The target is a Uma2 family endonuclease from Streptomyces chrestomyceticus.

Target sequence: MVSVLSQEQFEELARLGARVEEALRLECVGGRISDKPMPDGDHAEIIAWLTRRCVQADAMWWLHVGQGLRVEQGSKGNARPDGCLAPSDTFVGQGEWADAEGVLMAVEVTSRDHGTDRRGREDKPKAYAETGIPVYLLIDRDLDTVSRRTGQSACWLAEPGEEPKT

Starting minibinder sequence: MSDKDKKIDIEELIDMLVVELSGAKTPEQIEKAAYKVLLKLLKKTAPGNPKLEKLYEEVIKNGGKNSFTLFIKYILIRFN

A model of the two together, with the target as the first chain:
């Protein structure tokens, strides 16, 4: 937990960084600044498949790709989900970073075959849950996850009489 | 309600989704994972909810086909 930047300062750092190095896609989750890996074609095909299924469920809802979200309590974090499920047009005109109101699901698809991305299993589930996003979907292409547990997730699995807590 | 019960239930359900999707690279694998998770969700949440009861019947009738689409419908009914 090394970031002392305000959210505005982080967003400016990320914007300037991308101008100097186009592949640099910074996030700040749990107070840690990291570079999000570039997706490959296998990653893209999984996202396309998921997007098609979201549209088939309801055409007014879209799995948005490429949108950064302000996350965590007090909107202090900045994450780049591989997809986020929200109504169509939710992010029109909002620029690189948007508030996550209306997002029902955040998606992370790992881009490595090793399955060692602890940010996707611990930091992001916690950040999205604190933001109020009820569902986190992790597609881990290469991980035996039985021995690894994600942190908290949003409360999508609550029984009708049970309230999830974060 | 104990903190242990709440935390374990949530983490177990999330871990099951992660485990079922671990290594999933094909549509068939994603559909199978979605089907398993969706059945567990609907067993818990459908009783007393007409929309979820109808969805539960559809999931069983389809026998695992289109389960990810039906999982998204679950999300929209449950959380929208």
């Amino acid at each position: 937990m090394v970031s002392v930047l305000s959210q505005e300062q982080f967003e400016e750092l990320a914007r300037l960084g991308a101008r100097v190095e186009e592949a640099l896609r910074l996030e700040c989750v749990g107070g840690r600044i990291s570079d999000k890996p570039m997706p490959d074609g296998d990653h893209a095909e999984i996202i396309a498949w998921l997007t098609r299924r979201c549209v088939q469920a309801d055409a007014m809802w879209w799995l948005h790709v490429g949108q950064g979200l302000r996350v965590e309590q007090g909107s202090k974090g900045n994450a780049r989900p591989d997809g986020c499920l929200a109504p169509s047009d939710t992010f029109v005109g909002q620029g690189e970073w948007a508030d996550a109101e209306g997002v029902l699901m955040a998606v992370e698809v790992t881009s490595r075959d090793h399955g060692t991305d602890r940010r996707g299993r611990e930091d992001k589930p916690k950040a999205y849950a604190e933001t109020g996003i009820p569902v986190y979907l992790l597609i881990d292409r290469d991980l035996d996850t039985v021995s690894r547990r994600t942190g908290q997730s949003a409360c999508w699995l609550a029984e009708p009489g049970e309230e999830p807590k974060t | 309600m104990s903190d242990k019960d709440k935390k374990i239930d949530i983490e177990e359900l999330i871990d099951m989704l992660v485990v079922e999707l671990s290594g999933a690279k094909t549509p068939e694998q994603i559909e199978k994972a979605a089907y398993k998770v969706l059945l567990k969700l609907l067993k818990k949440t459908a009783p007393g909810n007409p929309k979820l009861e109808k969805l539960y019947e559809e999931v069983i009738k389809n026998g695992g086909k289109n389960s990810f689409t039906l999982f998204i419908k679950y999300i929209l009914i449950r959380f929208n």

All structures and binding effects here are computed by a model, not measured.

The first trial is I72W, in the binder's third helix, where isoleucine rests against target C54, A57 and M105. Set against the starting design, our initial baseline, the variant's predicted affinity comes out far behind. The model cannot place it reliably on the target, plausibly because tryptophan is too bulky for this site.

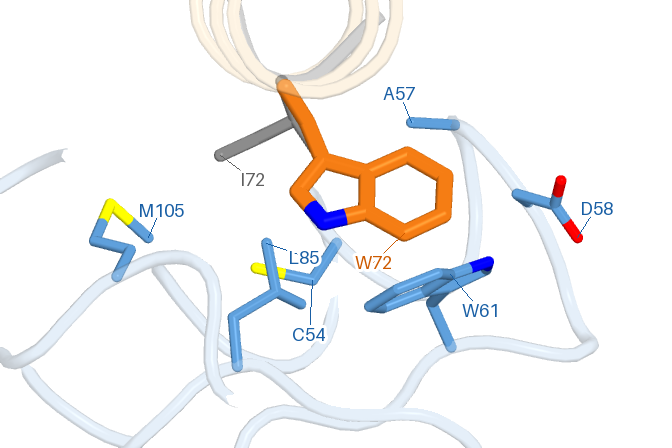
I72W overlaid on the baseline pose near target C54, A57 and M105, with the old side chain gray, the new one orange and target residues blue. Only one of the repeated predictions is pictured each time, with dashes for its possible hydrogen bonds; only those that persist from model to model count as bonds in the text.

In the same helix, R78P replaces an arginine that makes no consistent contact with the target. The model says this greatly weakens the interface. No dependable binding arrangement emerges. Proline lacks the backbone hydrogen that helical bonding needs, so it probably distorts the helix and displaces its interface residues.

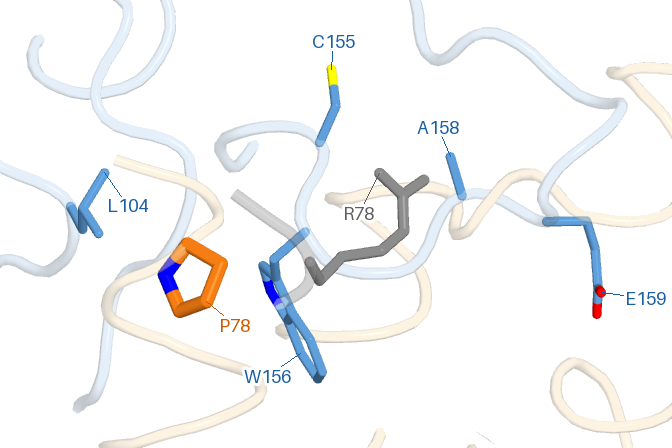
R78P overlaid on the baseline pose, with target L104, W156 and E159.

E31D shortens a side chain in the binder's first helix that lies against target W49 and forms a salt bridge with target R53. With it in place, the binder is predicted to outbind the baseline by a wide margin, and E31D is kept. Aspartate still touches W49 but loses the bridge. The binder shifts: its I14 and M16 gain contact with target A129, M16 also reaches target Y128, and its I72 leaves target M105. The new seating may be worth more than the lost charge pair.

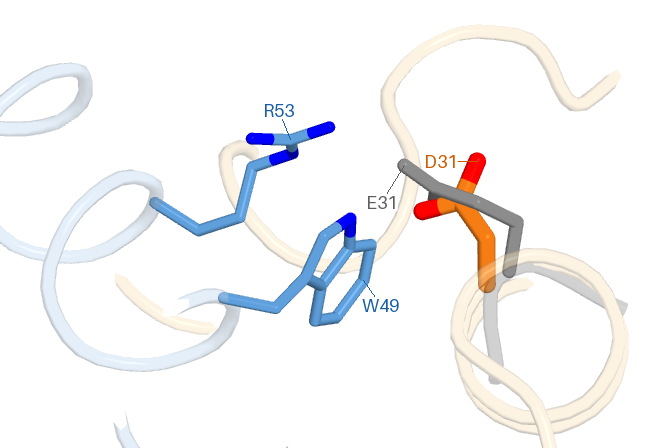
E31D beside target W49 and R53.

M16Q alters the binder's second strand, where methionine nestles among target P125, Y128, A129 and Y136. Predicted binding against the baseline is a tie, so methionine stays. Glutamine hydrogen-bonds to the target backbone at P125 and I133 and touches A129 and P134, perhaps making up for lost nonpolar contact.

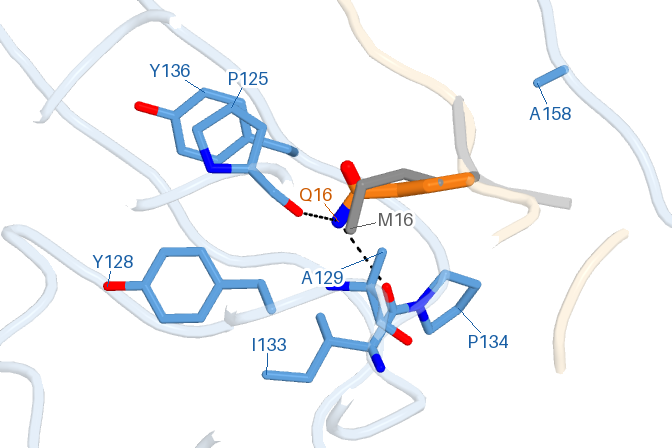
M16Q among target P125, Y128, A129, I133 and P134.

F79L removes a third-helix ring that leans on target P134 and V135. With this replacement, the complex is expected to be about as stable as before, and the baseline stands. Leucine retains only P134 in a shifted pose, suggesting that the ring is dispensable.

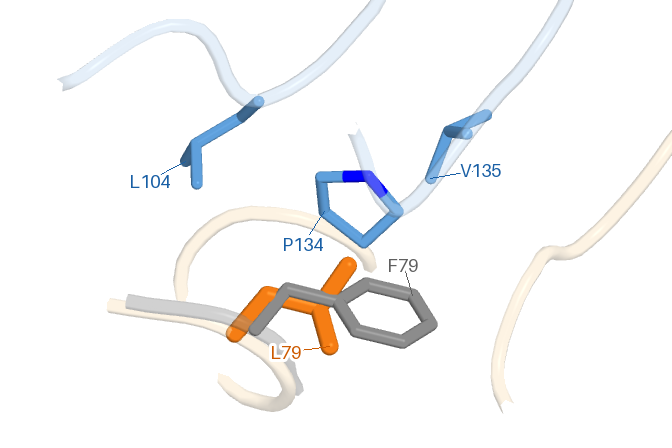
F79L near target L104, P134 and V135.

D15G strips the side chain from a binder loop residue that only grazes target P134. Its modelled effect is to improve binding, and it joins E31D in the baseline. The binder moves, leaving glycine in faint contact with target A158 and E159, and some contacts elsewhere disappear. These changes do not explain the gain, though glycine's flexibility might ease strain beside the strand.

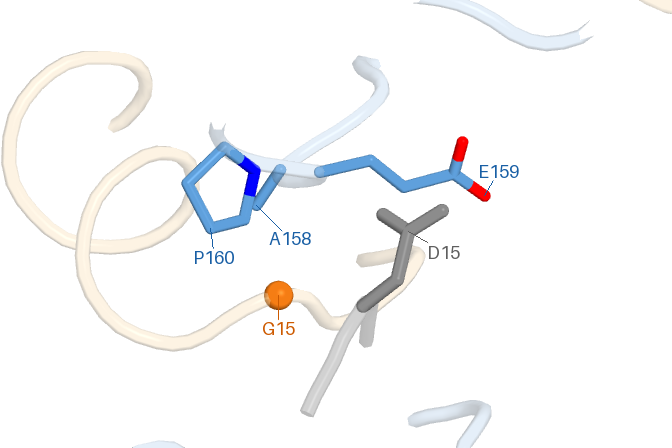
D15G near target A158, E159 and P160.

V18L enlarges a second-strand valine that meets target W156 through both packing and a backbone hydrogen bond. Its predicted affinity comes out behind the baseline's, so valine stays. In the altered pose, leucine merely brushes target P125, Y136, C155 and W156, and the hydrogen bond is gone. Valine branches close to the backbone, which favors strands and may help hold this pairing.

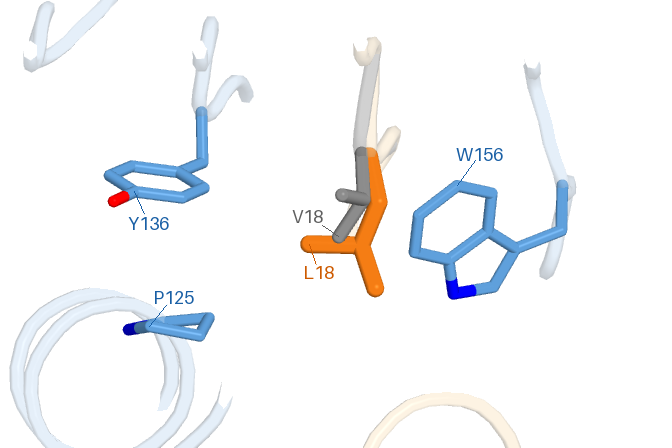
V18L with target P125, Y136 and W156.

D5W replaces a loop aspartate near the binder's N-terminus that has no regular target partner. The model says interface strength is about unchanged, and the replacement is dropped. Tryptophan reaches target P164. Binder G15 and M16 gain backbone hydrogen bonds while M16 loses packing, so the changes may cancel.

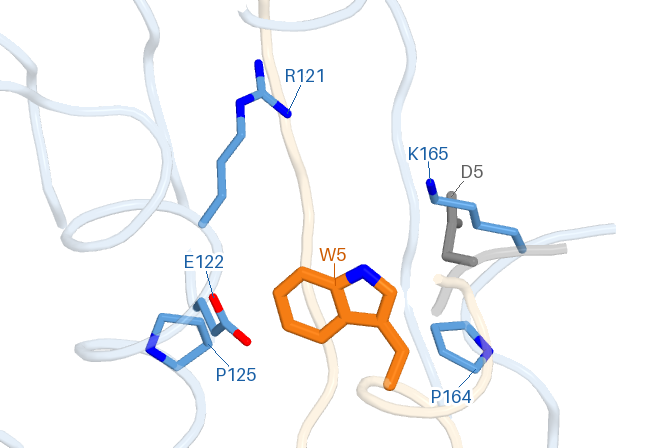
D5W near target P125, P164 and K165, with the baseline binder overlaid on the new pose.

In the third helix, T69E replaces a threonine that touches target Q56 and A57 and hydrogen-bonds to Q56. In the prediction, the variant appears to match the baseline, which is retained. Glutamate keeps both neighbors without the hydrogen bond, so that bond seems inessential.

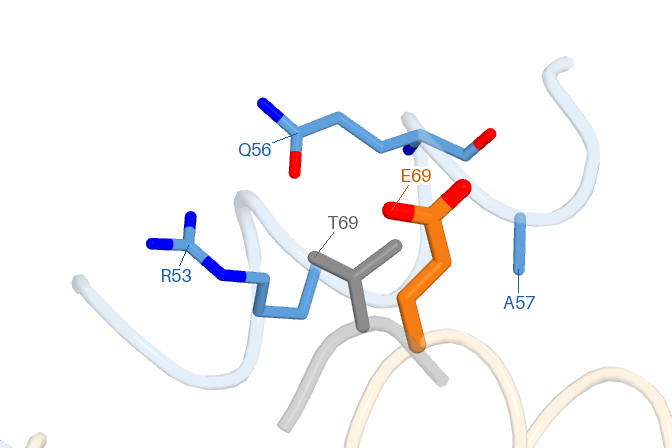
T69E beside target R53, Q56 and A57.

Further along that helix, L76K puts a positive charge where leucine lies against target D58 and W61. Computed binding is a draw, and leucine stays. Lysine preserves both contacts and adds a salt bridge to D58. The cost of drawing charges out of water may offset their attraction.

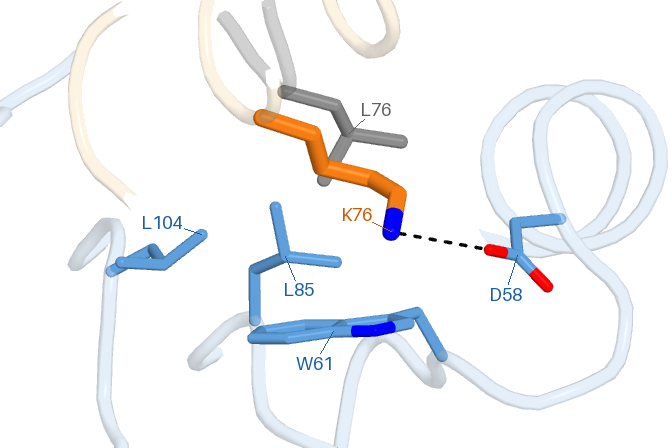
L76K with target D58, W61, L85 and L104.

V19I enlarges a second-strand valine that touches target L137 and makes backbone hydrogen bonds with target Y136 and L138. Assuming the binder acquires it, the complex is predicted to be about equally stable, so the baseline holds. Isoleucine repeats those interactions, probably because it shares valine's strand-friendly branching.

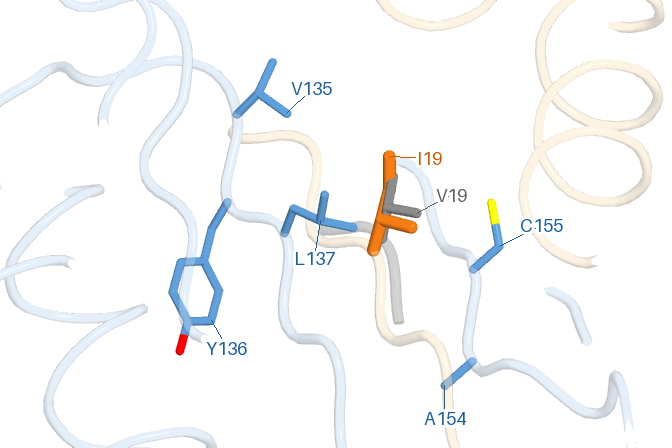
V19I alongside target V135, Y136 and L137.

F71L changes a third-helix phenylalanine that has only glancing contact with target M105. The modelled effect is to reduce binding sharply, and phenylalanine stays. The variant has no reliable placement on the target. So slight a contact hardly explains the loss; the ring may instead support the binder's own fold.

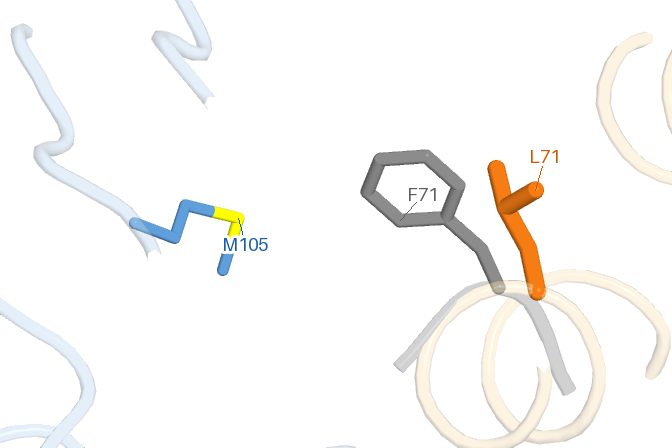
F71L next to target M105.

V37A trims a first-helix valine that sits against target C155. Its predicted affinity comes out even with the baseline's, and it is not adopted. Alanine still reaches C155, and a shift brings binder L13, K40 and L41 against target P125, C155 and L157, respectively, possibly compensating for the smaller side chain.

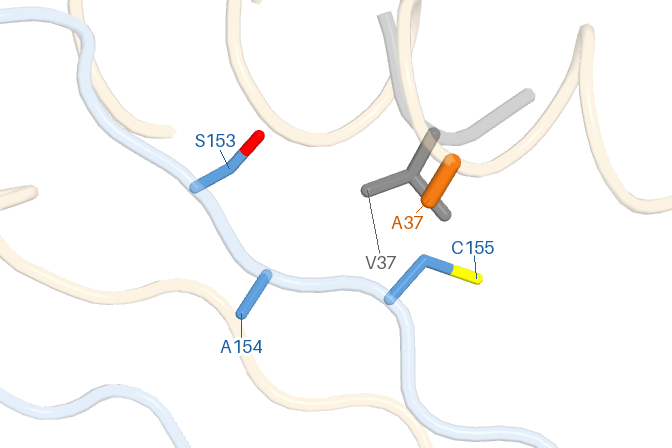
V37A near target S153, A154 and C155.

I14K replaces a binder loop isoleucine that just skims target A129. The model says this strengthens the interface, and I14K enters the baseline. Lysine forms a salt bridge with target E130, while binder L13 settles onto target P125 as the pose adjusts. A complementary charge likely serves this spot better than an underused hydrophobic group.

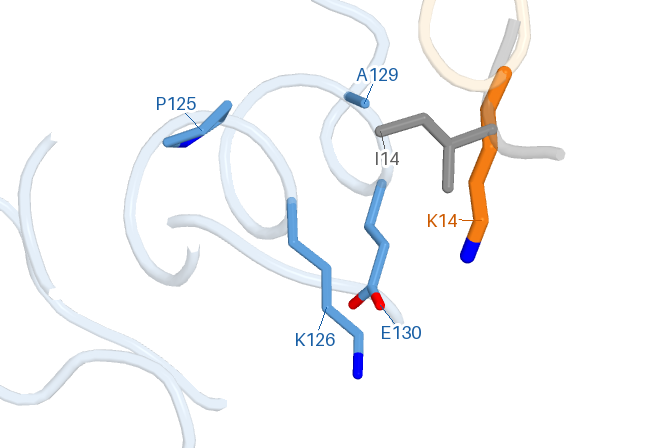
I14K with target P125, K126, A129 and E130.

L41Y introduces an aromatic ring in the first helix, where leucine lightly touches target E159. With it in place, the binder is predicted to underperform the baseline, so leucine stays. Tyrosine engages E159 no better, and binder I30 loses target I46 and I139. The larger ring may nudge the helix out of position.

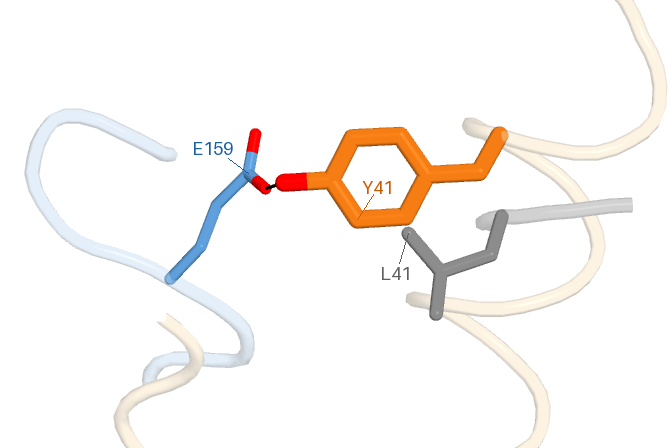
L41Y beside target E159.

L17P replaces a second-strand leucine that rests on target V135 and makes backbone hydrogen bonds with target P134 and Y136. In predicted binding, the advantage goes heavily to the baseline. Proline only brushes those residues, the hydrogen bonds vanish, and binder L13, K25 and I30 also lose contacts. Unable to donate a backbone hydrogen bond, proline probably breaks the strand pairing.

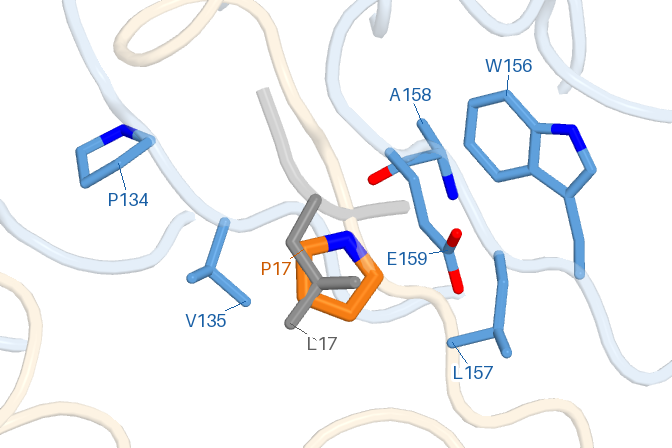
L17P near target P134, V135 and W156.

The best design carries E31D+D15G+I14K and is predicted to bind far better than the starting design.

Final sequence: MSDKDKKIDIEELKGMLVVELSGAKTPEQIDKAAYKVLLKLLKKTAPGNPKLEKLYEEVIKNGGKNSFTLFIKYILIRFN

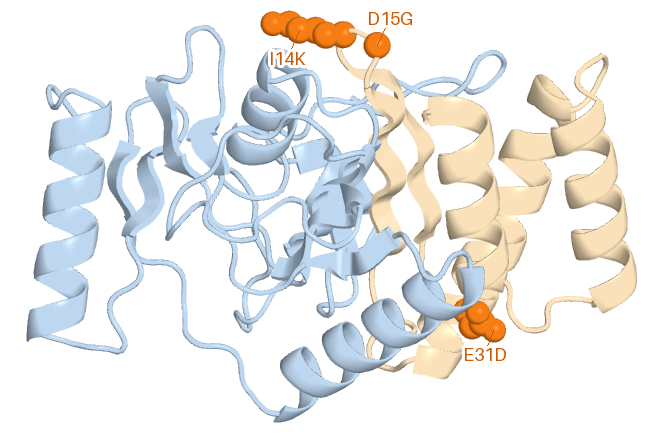
The final complex, with the target pale blue, the binder pale orange and the side chains changed by E31D+D15G+I14K as orange spheres.

For this target, the predictions favor a paired strand backed by hydrophobic helices. Binder L17, V19, L21 and G23 make backbone hydrogen bonds along target P134 to D140. Valine is preferred to leucine at binder position 18, valine or isoleucine suits 19, and methionine or glutamine suits 16. In the third helix, binder F68, I72 and I75 cover a largely nonpolar target patch including L50, C54, A57, L104 and V135, while binder P27, I30 and D31 gather around target W49.

Around this core, the model favors the shorter acid at binder position 31, glycine at 15, and a positive side chain at 14 facing target E130. Binder positions 37, 69, 76 and 79 tolerate the replacements tried, and an added salt bridge does not guarantee a gain. The predictions argue against proline in the pairing strand or third helix, against bulky aromatics at binder positions 72 and 41, and against shrinking binder F71, however little of the target it touches.